Client: A tryptophan on one of the target's strands sits amid the nanobody's hydrophobic contacts. The target is a WD40 repeat domain-containing protein from Shewanella algicola, possibly just one domain of it.

Target sequence: MISSFSRPQQITSVSFDDANRRLFIADALDNNVIIDTQTTQSVSHLDYLERYRYFRQALFVNHGKNLITATSKQSVIYWDTSSGKELFHWDITAYNAGTTVFSMVMKPNGKLLTLSSNGALETWSL

Starting nanobody: DVQLQASGGGSVQAGGSLRLSCVASQNLLSFTEVGWYRQVPGSQRERVALIVGTITGYAGSVEGRFTISRDNAKNSIYLQMNNLKPEDSAVYYCRAKGSRIYWGQGTQVTVSS

A model of the two together, with the target as the first chain:
């Protein structure tokens, strides 16, 4: 155990990339923090405030220099980990308002694969 | 006020290639995203390809066969479509998103078996 946390809100996403010394923890109130796993200190907090659009998925990329998050809706956001600033965002294909990012993985070829709750499969070059 | 002019559609046999072009009336850098959509009569428009910053994305049905690109000097967005299949037959639309969403007029692609 590197560290323990006591949080008043439900954690919605955790992403661990220890090889690059990164841990991401998100909750339902936009307390979204990136932690250095060796020092256990905060690297940054994501600059994000969107009610009801908390993060359910997250992946570290580019040796932990960037983070990809998926909201509880259709949005995917690309972040700079050191500043916590959004670089850009986009939406997956949504055929109705209830569509969410069901799953998100990095393929061996370095492309991101997203699967929507409506079954739309899309590939992304980052 | 922004106008998108799409061209390059046509008829081709399965396995063939086509290149779609879309010329914007203003600087492409003013848009946060640009992309190509397609529509078969009676269906919703479906997104085929998208550029957001350095990110490109494709529908799984076209991944590996279609390539989206942009030329900022020519204010143009392209869709190179290779190994075309009959199910790719549709009206293709370019789209740009900035402060508003802008659509080009459609260009018909017809792929015969």
């Amino acid at each position: 155990m590197i560290s323990s946390f006591s949080r008043p809100q439900q954690i919605t996403s955790v992403s661990f990339d220890d090889a690059n010394r990164r841990l991401f923890i998100a909750d339902a109130l936009d307390n979204n923090v990136i932690i250095d796993t060796q020092t256990t200190q905060s690297v940054s907090h994501l600059d994000y405030l969107e009610r009801y659009r908390y993060f359910r998925q997250a992946l570290f990329v580019n040796h932990g220099k960037n983070l990809i998050t998926a909201t509880s809706k259709q949005s995917v956001i690309y972040w700079d980990t050191s500043s916590g600033k959004e670089l850009f965002h986009w939406d997956i294909t949504a055929y109705n308002a209830g569509t969410t990012v069901f799953s998100m993985v990095m393929k061996p070829n370095g492309k991101l694969l997203t699967l929507s709750s409506n079954g739309a499969l899309e590939t992304w070059s980052l | 006020d922004v106008q998108l002019q799409a061209s390059g559609g046509g008829s081709v046999q399965a396995g063939g290639s086509l290149r779609l072009s879309c010329v914007a009336s203003q600087n492409l850098l003013s848009f946060t995203e640009v992309g190509w959509y397609r529509q078969v009569p009676g269906s919703q428009r479906e997104r085929v390809a998208l550029i957001v910053g350095t990110i490109t994305g494709y529908a799984g049905s076209v991944e590996g066969r279609f390539t989206i690109s942009r030329d900022n000097a020519k204010n143009s967005i392209y869709l190179q479509m290779n190994n075309l299949k009959p199910e790719d037959s549709a009206v293709y639309y370019c789209r740009a998103k900035g402060s508003r969403i802008y659509w080009g007029q459609g260009t018909q692609v017809t792929v015969s078996s």

Consultant: That is the target's Trp90, numbering sequentially along each chain. The nanobody's CDR2 covers it and hydrogen-bonds to a nearby strand. The structures here are predicted, and every verdict on binding is computed from them rather than measured.

Client: The first trial pairs Leu28Ile in CDR1 with Tyr58Gly in CDR2. Leu28 has no lasting target contact, while Tyr58 makes a backbone hydrogen bond with the target's Thr123. Is affinity predicted to rise or fall?

Consultant: Neither, so the starting nanobody remains the working design. Ile28 stays out of contact, and Gly58 keeps the bond, which needs no side chain. The nanobody's Glu63 adds a salt bridge to the target's Lys107.

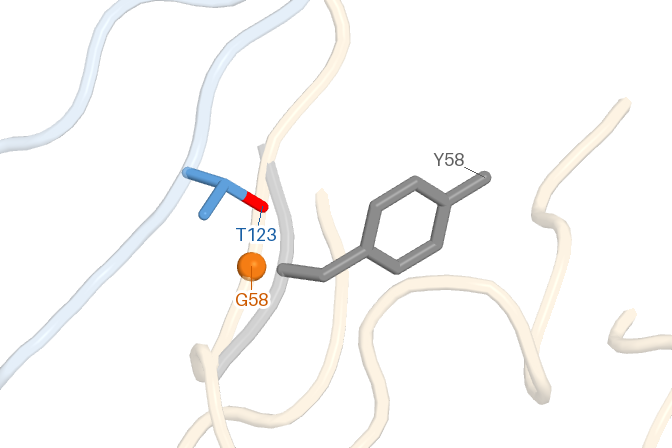
Tyr58Gly beside Thr123, with the old side chain gray, the new one orange and target residues blue. Only one of the repeated predictions is pictured each time, with dashes for its possible hydrogen bonds; the discussion ignores those that don't recur across predictions.

Client: Next come Leu50Ile and Ile55Tyr in CDR2. Leu50 rests against the target's Trp90 and Trp124, and Ile55 against its Phe88, Trp90 and Leu126. Harmful or helpful?

Consultant: Very harmful, the prediction says. The nanobody cannot be placed reliably, so its new contacts are unknown. Altered branching at 50 or a bulky ring at 55 may spoil the fit.

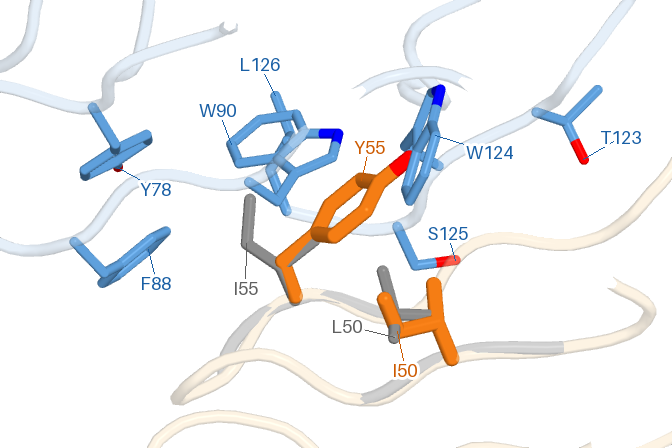
Leu50Ile and Ile55Tyr overlaid on the working design's pose, near Phe88, Trp90 and Trp124.

Client: Classify the effect of Val52Thr with Ile55Thr. Both original CDR2 residues touch the target's Trp90.

Consultant: Predicted binding is greatly decreased, with no dependable placement. Both mutations bring hydroxyls to an aromatic patch, where burial is probably costly, though neither is isolated.

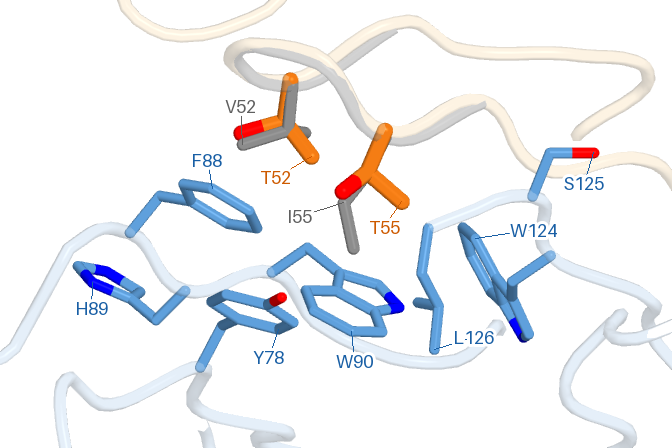
Val52Thr and Ile55Thr overlaid on the working design's pose, near Phe88 and Trp90.

Client: Say whether Leu50Asn alone hurts or helps. It replaces the leucine against both target tryptophans.

Consultant: It hurts predicted binding, and the pose becomes uncertain. Asparagine is near leucine in size, but its polar amide likely suits those rings poorly.

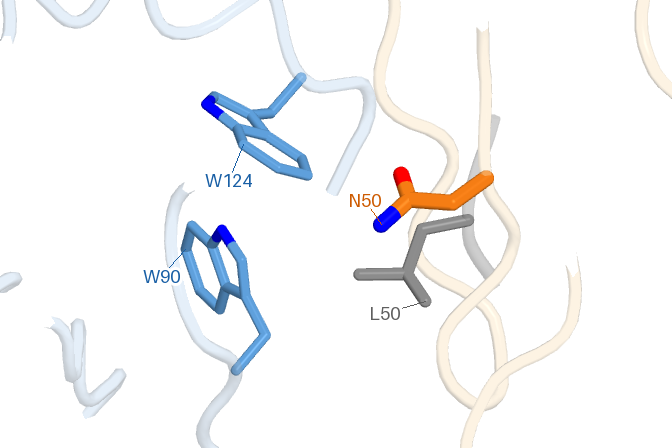
Leu50Asn beside Trp90 and Trp124.

Client: In CDR2, Gly57 grazes the target's Thr123 and Trp124, and Ala59 its Leu121 and Glu122. Is the variant with Gly57Asp and Ala59Pro a stronger binder?

Consultant: No, it is predicted to be far weaker, with no settled arrangement. Aspartate adds bulk and charge, while proline restricts the backbone. Either could disturb the pairing with the target's strand.

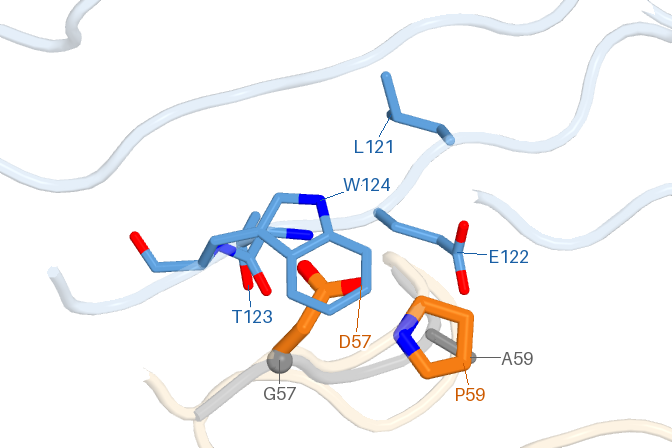
Gly57Asp and Ala59Pro overlaid on the working design's pose, along Leu121 to Trp124.

Client: Does Gly57Leu with Tyr58Lys lose or gain affinity? Both original residues lie along the target's Thr123.

Consultant: It loses a great deal in the prediction, and the docking is unreliable. Leucine may crowd the strand, but lysine's share cannot be separated.

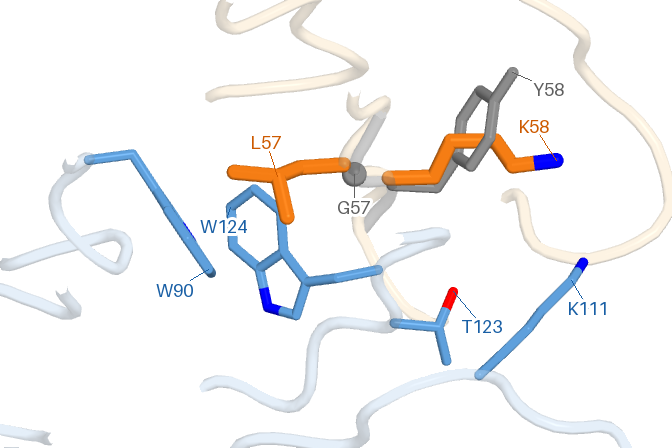
Gly57Leu and Tyr58Lys overlaid on the working design's pose, near Lys111, Thr123 and Trp124.

Client: Thr56, in CDR2, bonds backbone to backbone with the target's Ser125, and Gly57 skims its Trp124. Is Thr56Ile with Gly57Arg harmful or helpful?

Consultant: Very harmful, as modelled, leaving no trustworthy complex. Arginine may be too large here, though this trial cannot divide the blame.

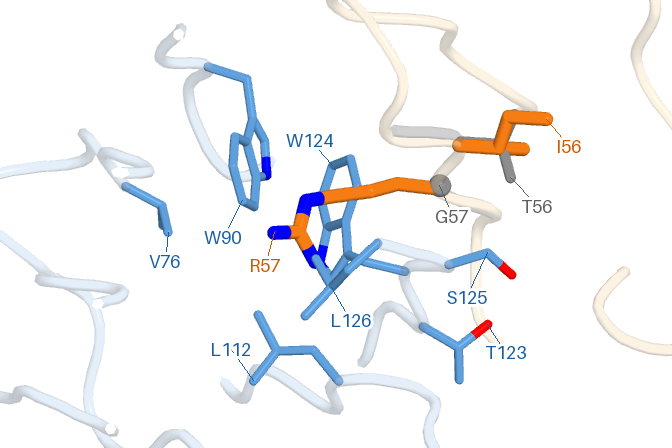
Thr56Ile and Gly57Arg overlaid on the working design's pose, near Trp124 and Ser125.

Client: Classify Leu50Glu, at the position lying against the target's Trp90 and Trp124.

Consultant: Computed binding is sharply decreased, more than with asparagine, and the placement is doubtful. Burying a charge probably costs even more than burying an amide.

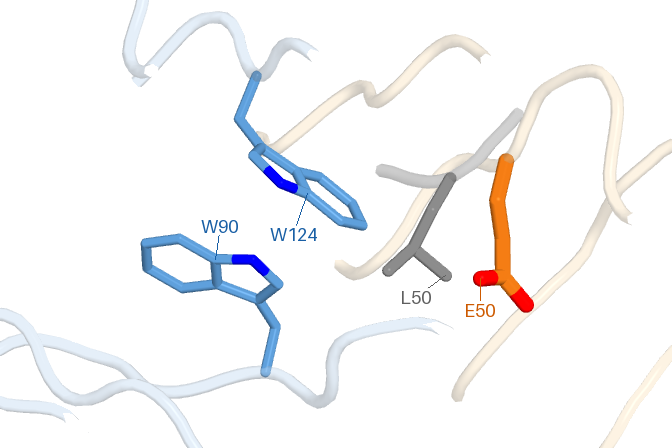
Leu50Glu beside Trp90 and Trp124.

Client: Say whether Ile55Gln with Thr56His hurts or helps. Ile55 sits in the target's hydrophobic patch, and Thr56 pairs with its Ser125.

Consultant: It is predicted to hurt badly, and no convincing pose emerges. Glutamine may be too polar for the patch, and histidine could contribute too.

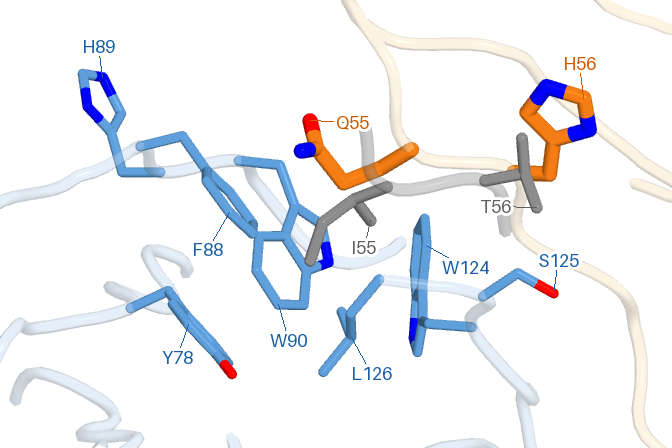
Ile55Gln and Thr56His near Phe88, Trp90, Ser125 and Leu126.

Client: Is Ile55Val with Gly57Arg a stronger binder? Ile55 meets the target's Phe88, Trp90 and Leu126, while Gly57 just brushes its strand.

Consultant: No, it is expected to be much weaker, with its position unresolved. Valine trims the hydrophobic side chain, but Gly57Arg now features in two large drops, making it the likelier cause.

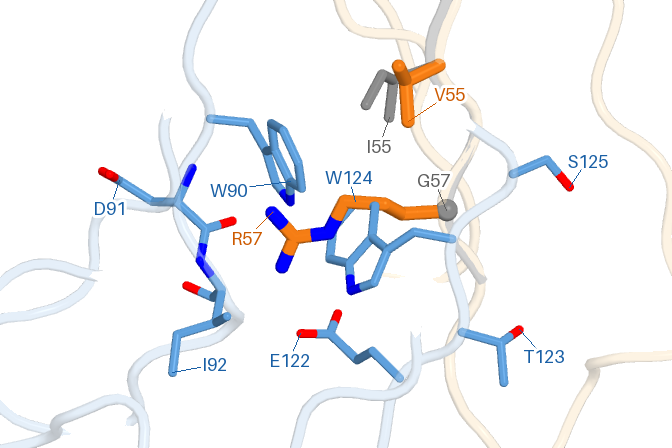
Ile55Val and Gly57Arg overlaid on the working design's pose, near Trp90, Thr123 and Trp124.

Client: Does Gly57Ser alone lose or gain affinity? The glycine has only glancing contact with the target's Thr123 and Trp124.

Consultant: It loses heavily in the prediction, and the pose cannot be trusted. Since even serine does this, I infer that there is no room for a side chain, or that the backbone needs a shape that favors glycine.

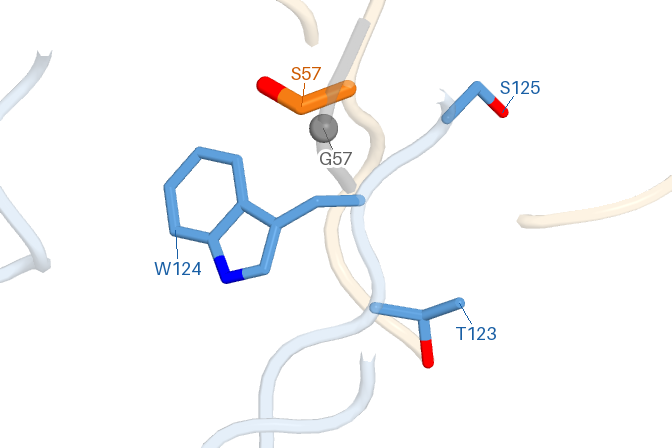
Gly57Ser beside Thr123, Trp124 and Ser125.

Client: Is Gly57Pro, at that same lightly touching position, harmful or helpful?

Consultant: Very harmful by the prediction, again without a reliable placement. Proline adds bulk and locks the backbone, which fits either explanation.

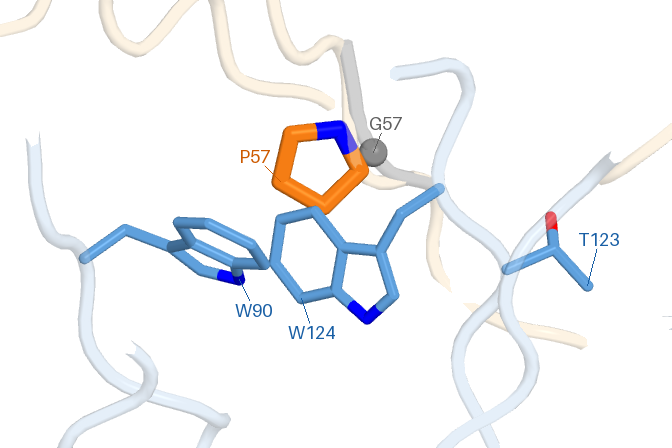
Gly57Pro overlaid on the working design's pose, near Trp90, Thr123 and Trp124.

Client: Classify Val52Ser with Ile55Leu. Val52 leans on the target's Trp90, and Ile55 on its Phe88, Trp90 and Leu126.

Consultant: Predicted binding is essentially unchanged, so the working design stays. Ser52 drops out of steady contact, while Leu55 keeps isoleucine's partners and adds the target's Trp124. The nanobody's Glu63 also reaches the target's Lys107. Leucine seems to preserve the hydrophobic fit, and position 52 may be less essential, unless the effects cancel.

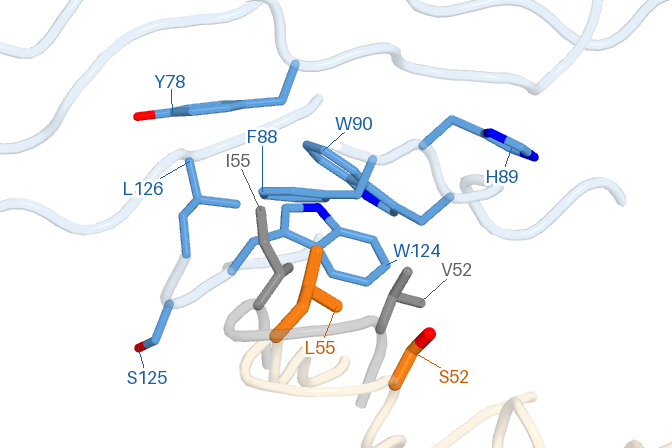
Val52Ser and Ile55Leu near Phe88, Trp90, Trp124 and Leu126.

Client: Thr54, in CDR2, lightly touches the target's Phe88, Ser125 and Leu126, and Gly57 its Thr123 and Trp124. Say whether Thr54Lys with Gly57Tyr hurts or helps.

Consultant: It hurts predicted binding severely, leaving the arrangement unclear. Losing Gly57 could account for that, so we learn little about lysine.

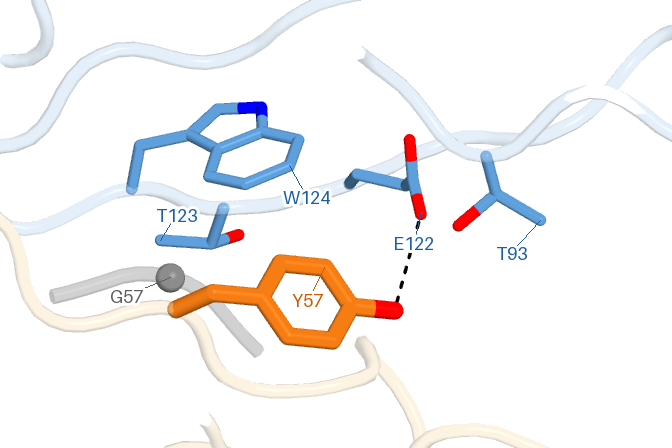
Gly57Tyr near Glu122, Thr123 and Trp124.

Client: Is Thr56Ile alone a stronger binder? Thr56 holds the target's Ser125 through the backbone.

Consultant: Yes, it is predicted to be stronger, and it becomes the working design. Ile56 keeps the same bond, so the contacts don't explain the gain. Isoleucine's preference for extended strands may steady the pairing. This also points to arginine as the problem when Thr56Ile came with Gly57Arg.

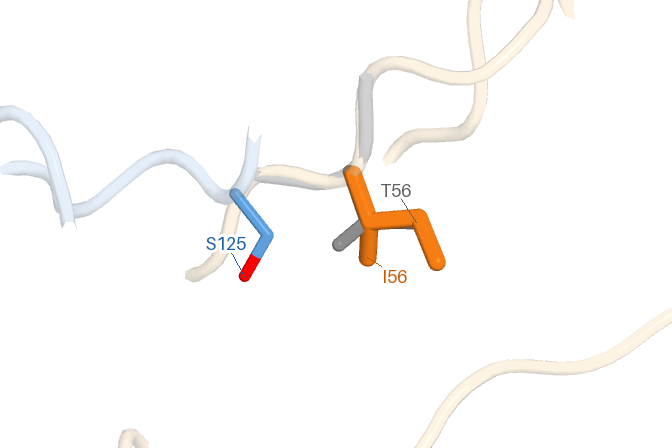
Thr56Ile beside Ser125.

Client: On that design, does Tyr58Gly with Arg100Gly lose or gain affinity? Tyr58 bonds with the target's Thr123, and Arg100, in CDR3, makes no persistent contact.

Consultant: It gains predicted affinity, and both mutations join the working design. Gly58 retains the backbone bond, and Gly100 stays out of contact. The nanobody's Val52 now meets the target's Phe88 and Ile55 reaches its Tyr78, while Glu63 loses a salt bridge to the target's Lys111. CDR2 may settle more snugly, but neither mutation earns the credit alone. Tyr58Gly with Leu28Ile made no difference earlier.

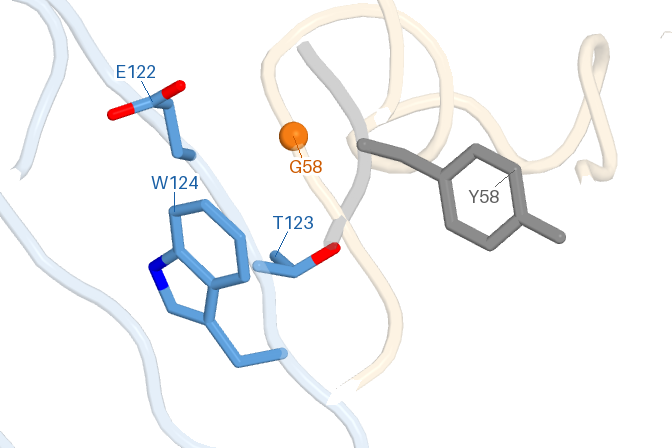
Tyr58Gly near Glu122, Thr123 and Trp124.

Client: Thr54 now lies against the target's Phe88 and hydrogen-bonds to its Leu126 backbone. Ile55 contacts both, plus the target's Tyr78, Trp90 and Trp124. Is Thr54Met with Ile55Met harmful or helpful?

Consultant: Very harmful, according to the prediction, with no credible docking. Methionine lacks threonine's hydroxyl and is longer and more flexible than isoleucine, so either change might undo the fit.

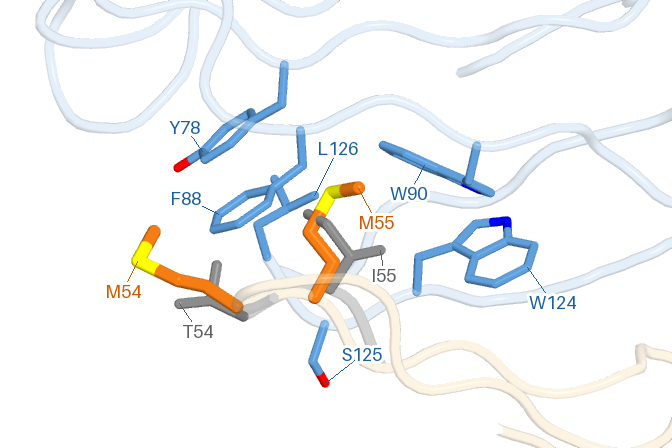
Thr54Met and Ile55Met overlaid on the working design's pose, near Tyr78, Phe88, Trp90 and Leu126.

Client: Classify Leu50Phe with Gly57Ser. Leu50 still meets both target tryptophans, and Gly57 still grazes the strand.

Consultant: Predicted binding is greatly decreased, and the pose is in doubt. Gly57Ser alone did as much on the starting design, so phenylalanine cannot be judged.

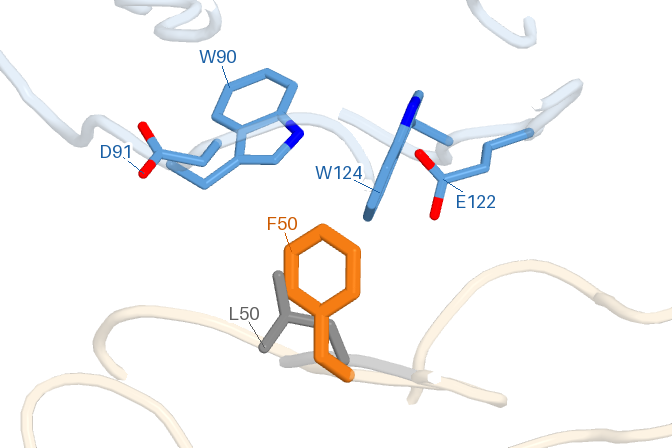
Leu50Phe overlaid on the working design's pose, near Trp90 and Trp124.

Client: Say whether Ile56Pro with Gly58Lys hurts or helps. These positions form backbone bonds with the target's Ser125 and Thr123, respectively.

Consultant: It is predicted to hurt greatly, with no firm placement. Proline lacks a backbone amide hydrogen and could break the pairing. Lysine at 58 has now appeared in two large drops, but never alone.

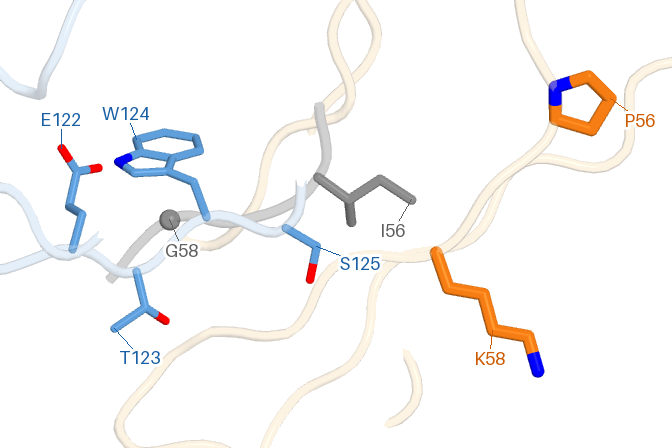
Ile56Pro and Gly58Lys overlaid on the working design's pose, near Thr123 and Ser125.

Client: Which design comes out best?

Consultant: The one carrying Thr56Ile, Tyr58Gly and Arg100Gly. It is predicted to bind far better than the start, and its modelled interface is confident.

Final nanobody: DVQLQASGGGSVQAGGSLRLSCVASQNLLSFTEVGWYRQVPGSQRERVALIVGTIIGGAGSVEGRFTISRDNAKNSIYLQMNNLKPEDSAVYYCRAKGSGIYWGQGTQVTVSS

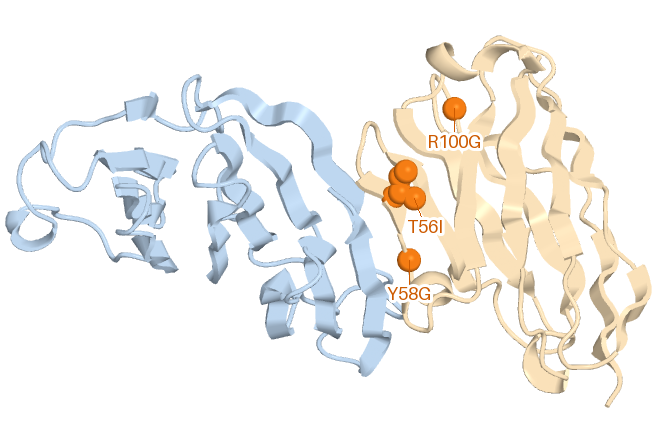
The whole final complex, target pale blue and nanobody pale orange, with side chains that differ from the start as orange spheres.

Client: What does this target want from a binder?

Consultant: The predictions favor aliphatic side chains against its aromatic patch. That means the nanobody's Leu50 on the target's Trp90 and Trp124, and isoleucine, or possibly leucine, at 55 among the target's Tyr78, Phe88, Trp90, Trp124 and Leu126. The nanobody's Val52 and Thr54 border the patch at Phe88, with Thr54 also bonding to the target's Leu126 backbone.

They also favor backbone pairing, from binder positions 56 and 58 to the target's Ser125 and Thr123. Isoleucine is preferred over threonine at 56, tyrosine or glycine can serve at 58, and 57 should stay glycine despite its faint contacts.

The framework contributes too, though no trial tests those positions. Arg47 forms a salt bridge with the target's Glu122 and bonds to its Asp91 backbone, Ser61 hydrogen-bonds with its Thr123, and Val62 rests on its Leu121 and Glu122.

The predictions most clearly disfavor replacing Gly57 or putting polarity or charge at 50. Polar residues at 55, lysine at 58 and proline at 56 or 59 also look risky, though that evidence comes only from paired mutations.